Designing a helical minibinder for a deaminase domain

How can a small helical protein grip a surface that mixes greasy side chains with charges of both signs? The target, a CMP/dCMP-type deaminase domain-containing protein from a marine sediment metagenome, presents such a site across a helix, strands and an acidic tail. A binder must cover the nonpolar parts without stranding polar groups.

Target: MKREDYISWNELFMGIAKLAAQRSKDPSTQCGACIAKNNKVIGVGYNGMPNGIPDDDDLMFPWTRDGDFLHSKYAFVVHAELNAILNTIDPSQLKGATMFCTLAPCNECAKAIIQAGIETVIFDASWRTDEFHLVARRLLEKVGVKLISFNGDDGN

Starting binder: DREMIIMMIRSQKGFLRDVIAKYREYRRLYAESEGGQKKSNGNKAYLLYMAILFDLETIRRLRAELAAQ

The predicted pose of the binder on its target:
Amino acid sequence: MKREDYISWNELFMGIAKLAAQRSKDPSTQCGACIAKNNKVIGVGYNGMPNGIPDDDDLMFPWTRDGDFLHSKYAFVVHAELNAILNTIDPSQLKGATMFCTLAPCNECAKAIIQAGIETVIFDASWRTDEFHLVARRLLEKVGVKLISFNGDDGN
Amino acid sequence: DREMIIMMIRSQKGFLRDVIAKYREYRRLYAESEGGQKKSNGNKAYLLYMAILFDLETIRRLRAELAAQ
């Protein structure tokens, strides 16, 4: 008899996204994303400074969330979802793929997800209710991207 | 896939509950605030109200799709 206590495909891909999040140097928020199609990983990403930008020069490229836009991480950090899309080895595979996110995508990442042709987003957090995440959900729902909470907690 | 639609409805219902709770919070904050903060709270409440309407429509569409399976 085969072993019955193996993890599901969704558990594997979310596990990869969570492991990717552990690469993040962001002191406040560590995000990971994994893109899969036909049960194969096609892209992985975590949030961080753009390639070629030093992540240990807090004066020029800060990690803080405090201060104005240009003196905060929000001006510089690339989200895990965008990095996962851009890291995809074969971009033609993005159409119809499933993205696994450790957090709910923001409005900018929602736009990237739509333009990539990603069909399903499975997320391991409560969908946030601030204006950026409300807009993100409106965009994704309008175009028909499937939105599924990984832990099932959204429907309680 | 039938189970996929069920999971989407479940996720949408949970989101709707959270948005309704947040809407009520910002309605209260709006009533209690003044000046620029009142305008900000009112804009957030309006955005949450629109999200409630949109979520209800999404749930209706998903239920119709499920019944057509």

Nothing here is measured: all structures and effects on binding are computed. Residues numbered up to 69 are the binder's, and those above 120 are the target's. The binder's first helix lies along the I148 strand and the tail, while its second faces the helix carrying L134 and E141. Each mutant is compared with the incumbent, the best design so far.

With S11->T/D18->K/F54->W, predicted binding is much stronger. In the first helix, T11 trades serine's hydrogen bonds to R137 and D154 for one to the S149 backbone, and packs against F123 as well as I148. K18 reaches S126 and T129, where aspartate only grazed T129, and plausibly suits the nearby acidic tail. In the second helix, W54 adds a hydrogen bond to E141, though T58 loses its own. R17 gains a salt bridge to D153. The edits cannot be credited separately, and all enter the incumbent.

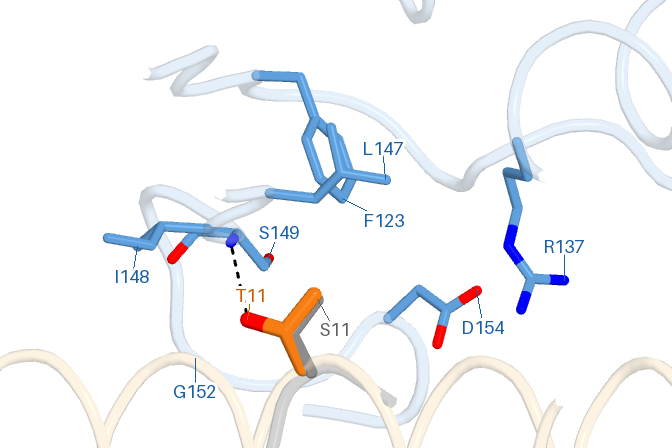
S11->T near F123, I148 and S149, with the old side chain gray, the new one orange and target residues blue. Only one of the repeated predictions is pictured each time, with dashes for its possible hydrogen bonds; the text follows the consensus of the predictions, so the two can differ.

L47->M/D55->T is expected to enhance affinity. M47 covers E131 and L134 as leucine did. D55 had a salt bridge to R137 but sat near the like-charged E141, whereas T55 makes no lasting contact. Relief of that repulsion may outweigh the lost bridge, and the hydrogen bonds from Q12 to R137 and T58 to E141 return. Both edits are kept.

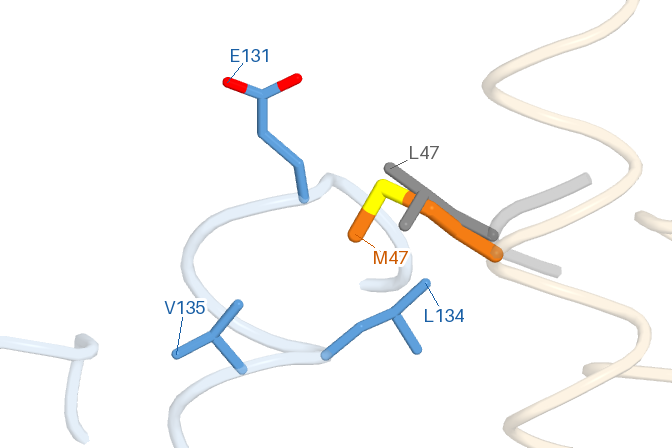
L47->M beside E131, L134 and V135.

T11->V/F15->W/R17->K is expected to hurt badly. The mutant cannot be placed reliably, so only the old contacts offer clues. Valine lacks a hydroxyl to offer S149, tryptophan may crowd the space by W127 and R137, and lysine may pair less well with D153.

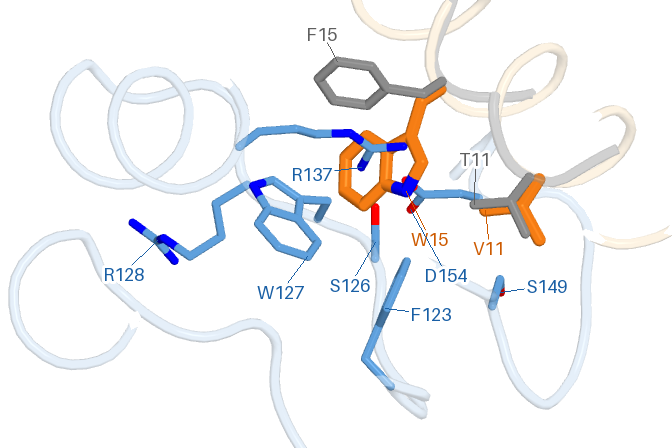
F15->W and T11->V overlaid on the earlier pose, near F123, W127, R137 and S149.

Computed binding goes down sharply for M8->L/R10->K/A51->L, which has no dependable pose. M8 lay on K146 and I148, while R10 skimmed the tail and A51 skimmed L134. These contacts do not explain so large a loss.

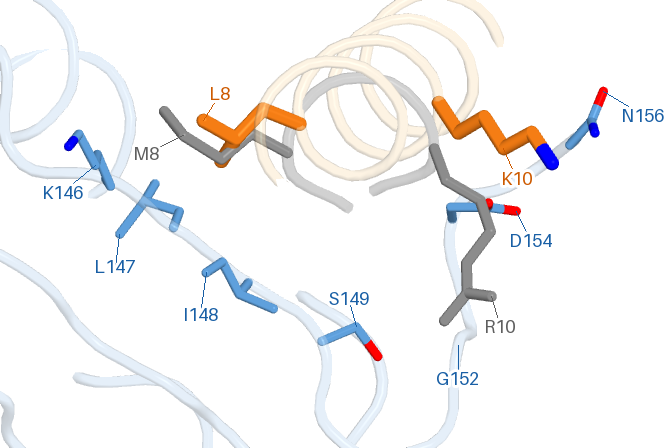
M8->L and R10->K by K146, I148 and G152.

M4->Q/R17->Y/A51->R is expected to be a far weaker binder, and its placement is uncertain. Tyrosine cannot keep the salt bridge to D153, and glutamine is more polar than the methionine that lay on K146. Like leucine before it, arginine may be too large for position 51.

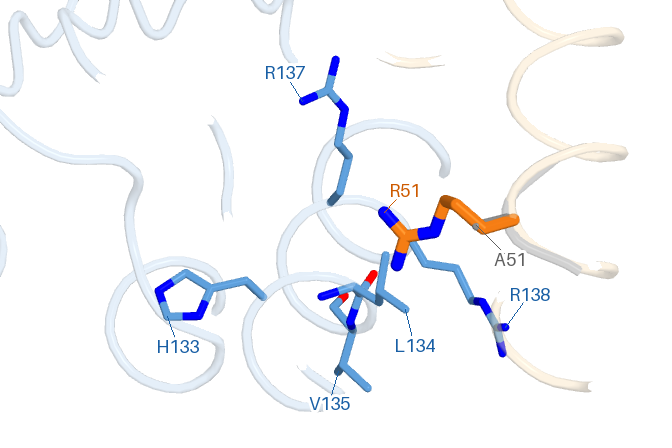
A51->R superimposed on the earlier pose, near L134, R137 and R138.

For G14->Q/F15->W/K18->R, predicted binding is much weaker. Q14 gains a hydrogen bond to the D153 backbone, and W15 reaches T129 and L134. However, the incumbent's K18 hydrogen-bonds to S126 and the W127 and D154 backbones, and forms a salt bridge with D154. R18 bridges to D153 instead, and R17 loses that partner. Keeping the charge may not suffice when the geometry changes.

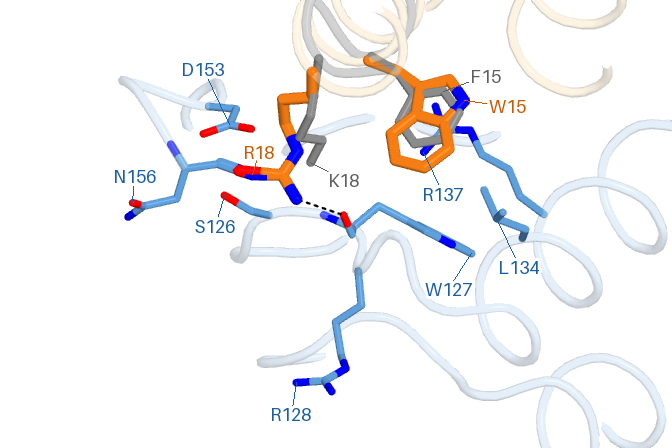
K18->R and F15->W among S126, W127, L134 and D153.

M8->Q/M47->Y/W54->Y is expected to help. Q8 keeps methionine's packing on K146 and I148, and Y47 holds E131 while moving from L134 to V135. Y54 exchanges tryptophan's hydrogen bond to E141 for one to the L134 backbone, and lies across R137, R138 and E141. Rings plausibly suit this helix because long charged side chains have nonpolar stems to rest on. This mutant becomes the incumbent.

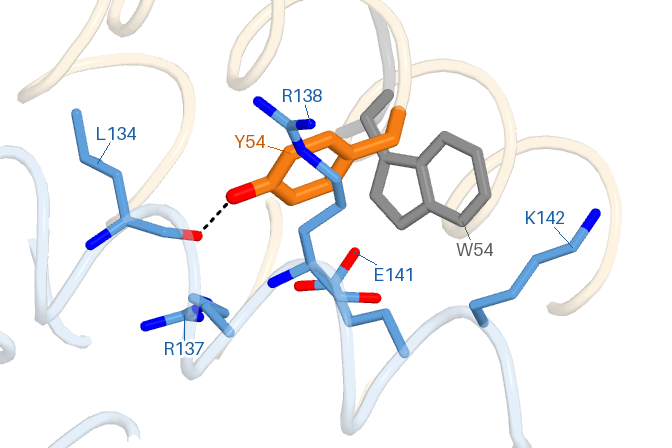
W54->Y against L134, R137, R138 and E141.

Computed binding goes down with G14->P/R17->M/Y54->H. P14 touches D154, but the backbone hydrogen bond that glycine made with D153 is gone. M17 gives up the salt bridge, and the smaller H54 touches only R138. Any of these losses could contribute.

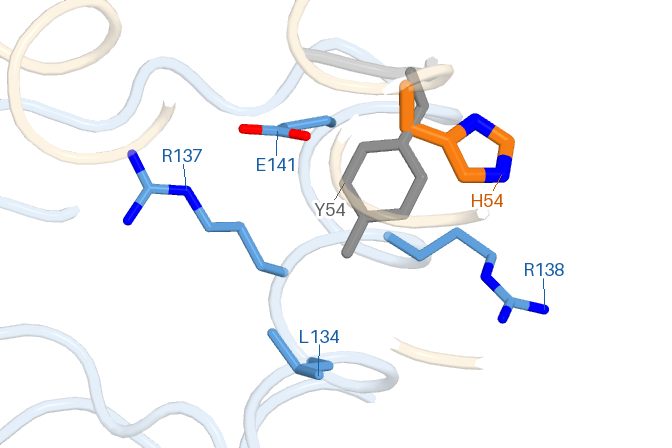
Y54->H near L134, R137, R138 and E141.

Q8->R/K18->A/V19->I is expected to reduce affinity greatly, and no trustworthy pose emerges. Alanine cannot make lysine's polar contacts, and R8 would bring positive charge near K146. V19 had only brushed T129 and L134.

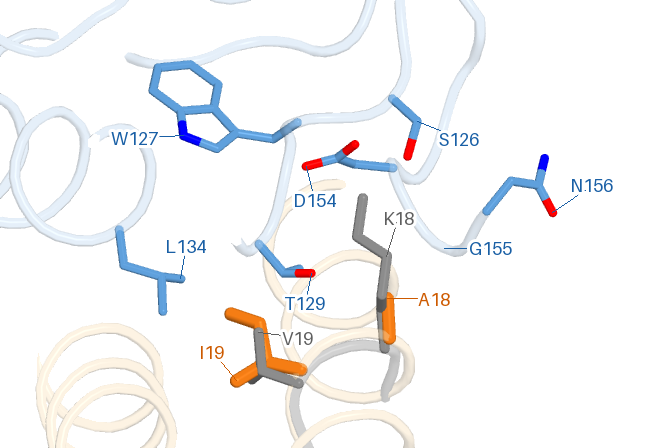
K18->A and V19->I laid over the earlier pose, near S126, T129, L134 and D154.

Predicted binding is far weaker for K18->D/T58->V. D18 merely grazes S126 and T129, and carries the same charge as D154, lysine's former partner. V58, in the second helix, cannot hydrogen-bond to E141. The binder shifts, and G14 loses its backbone bond to D153.

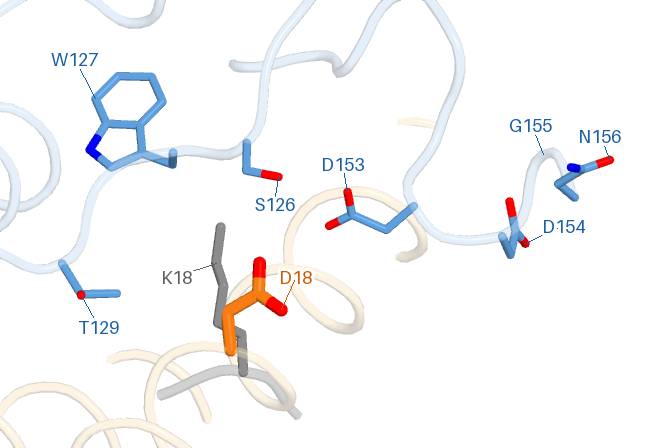
K18->D facing S126, T129 and D154.

Y47->F/Y54->F leaves computed binding about the same. F47 still covers E131 and V135. F54 loses the bond to L134 but packs on R138, E141 and K142, and N43 gains a hydrogen bond to E131. The rings therefore seem to matter more than their hydroxyls. The incumbent keeps both tyrosines.

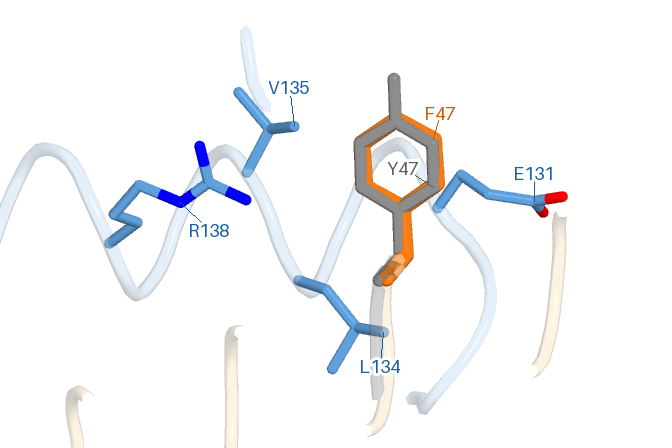
Y47->F next to E131, L134 and V135.

N43->R/L48->M/T55->I, all in the second helix, is expected to hurt considerably and yields no reliable pose. L48 packed on L134, while N43 and T55 only brushed E131 and E141. The cause is unclear from these contacts.

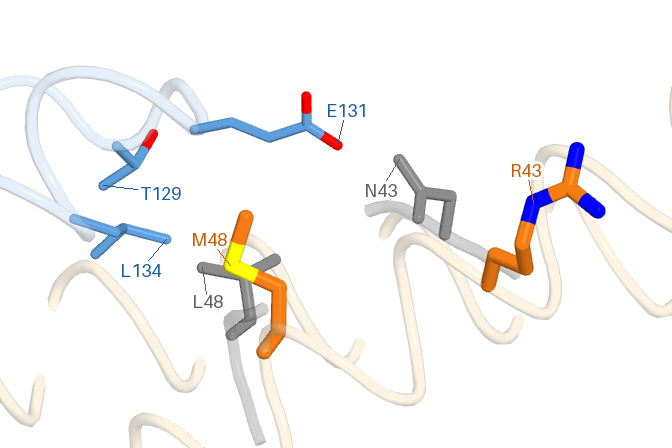
L48->M and N43->R near T129, E131 and L134.

With Q8->W/R10->Y/T58->H, computed binding goes down steeply. W8 leaves I148 for V145 while keeping K146. Y10 still touches D153 but has no positive charge to offer, and H58 rests on E141 without threonine's hydrogen bond. Added bulk apparently does not make up for these losses.

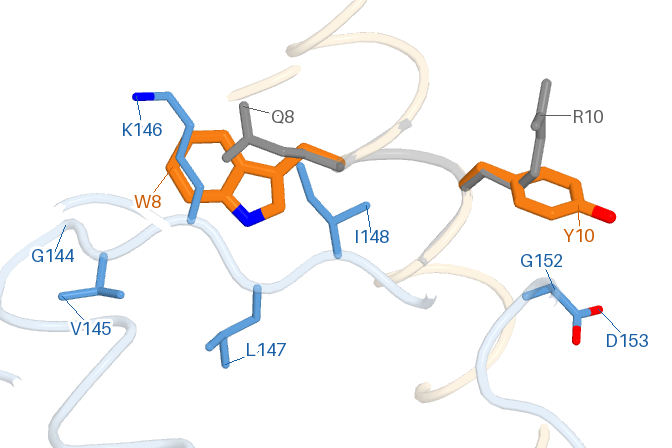
Q8->W and R10->Y by V145, K146, I148 and D153.

T11->I/K18->D/T58->V is expected to be a much weaker binder, with no convincing pose. Isoleucine lacks the hydroxyl for S149, but the other two edits already gave a large predicted loss, so its own effect is unknown.

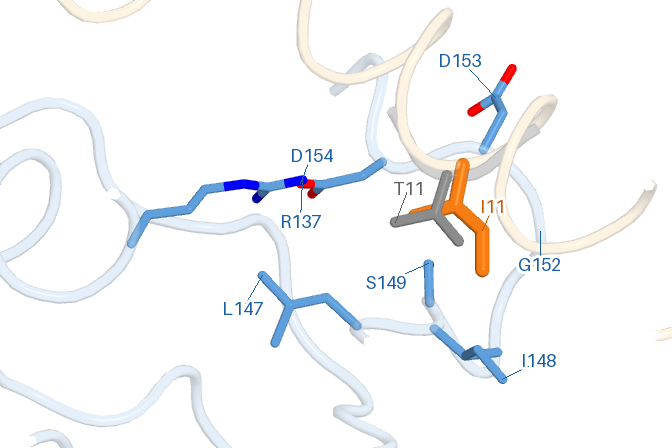
T11->I placed on the earlier pose, near I148, S149 and D154.

Q8->E/K18->Q/K44->E is expected to reduce affinity severely, and the complex is poorly defined. Neutral Q18 cannot form a salt bridge with D154, and E44 would put an acid near E131. Any attraction between E8 and K146 seems not to compensate.

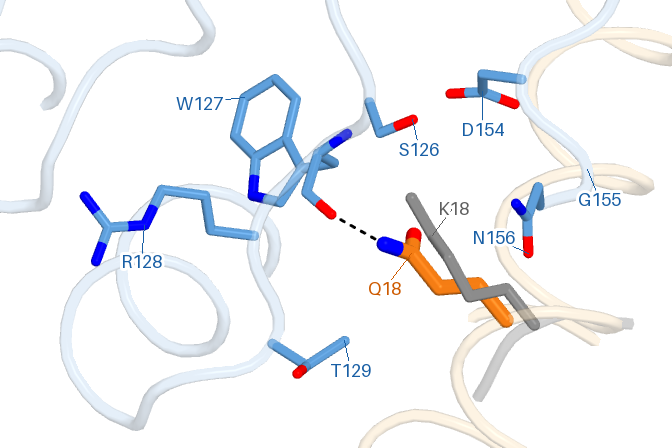
K18->Q near S126, W127 and D154.

For Q12->Y/K44->L/A51->S, predicted binding is far weaker and the pose is unresolved. Q12 hydrogen-bonded to both R137 and E141, a job that suits an amide, with its donor and acceptor, and that a bulky tyrosine may not manage. K44 and A51 had little contact.

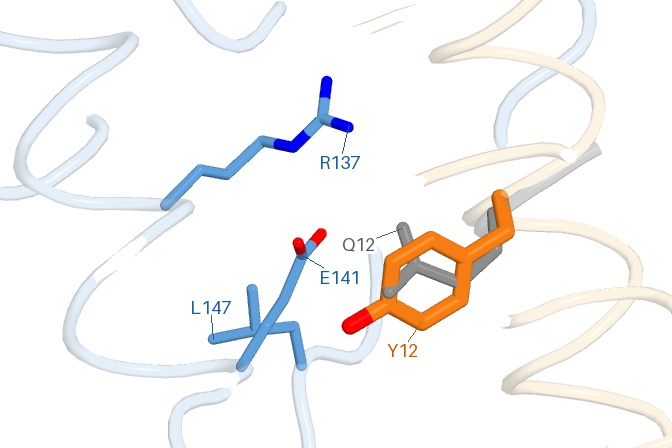
Q12->Y beside R137, E141 and L147.

The best design overall differs from the start by M8->Q/S11->T/D18->K/L47->Y/F54->Y/D55->T. Its predicted binding is much stronger, and its interface is modelled with confidence.

Final binder: DREMIIMQIRTQKGFLRKVIAKYREYRRLYAESEGGQKKSNGNKAYYLYMAILYTLETIRRLRAELAAQ

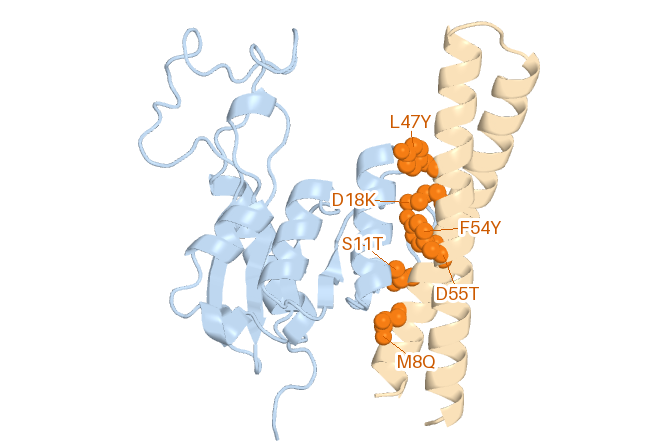
The final complex, with the target pale blue, the binder pale orange and side chains changed from the start as orange spheres.

Because edits came in groups, what this target wants remains an inference. Along the first helix, the predictions favor methionines at 4 and 7 and glutamine at 8 to cover I148, threonine at 11 to combine packing with a bond to S149, and glutamine at 12 between R137 and E141. They favor glycine at 14 against the tail, phenylalanine at 15 by W127, and positive charge for the tail's aspartates: arginine at 10 and 17, and lysine at 18.

Along the second helix, they favor tyrosine or phenylalanine at 47 and 54, leucine at 48 on L134, a neutral residue such as threonine at 55, and a hydroxyl at 58 for E141. They argue against acids facing the tail or E141, replacing K18 even with arginine, tryptophan at 15, replacing A51, and giving up hydrogen bonds for nonpolar bulk.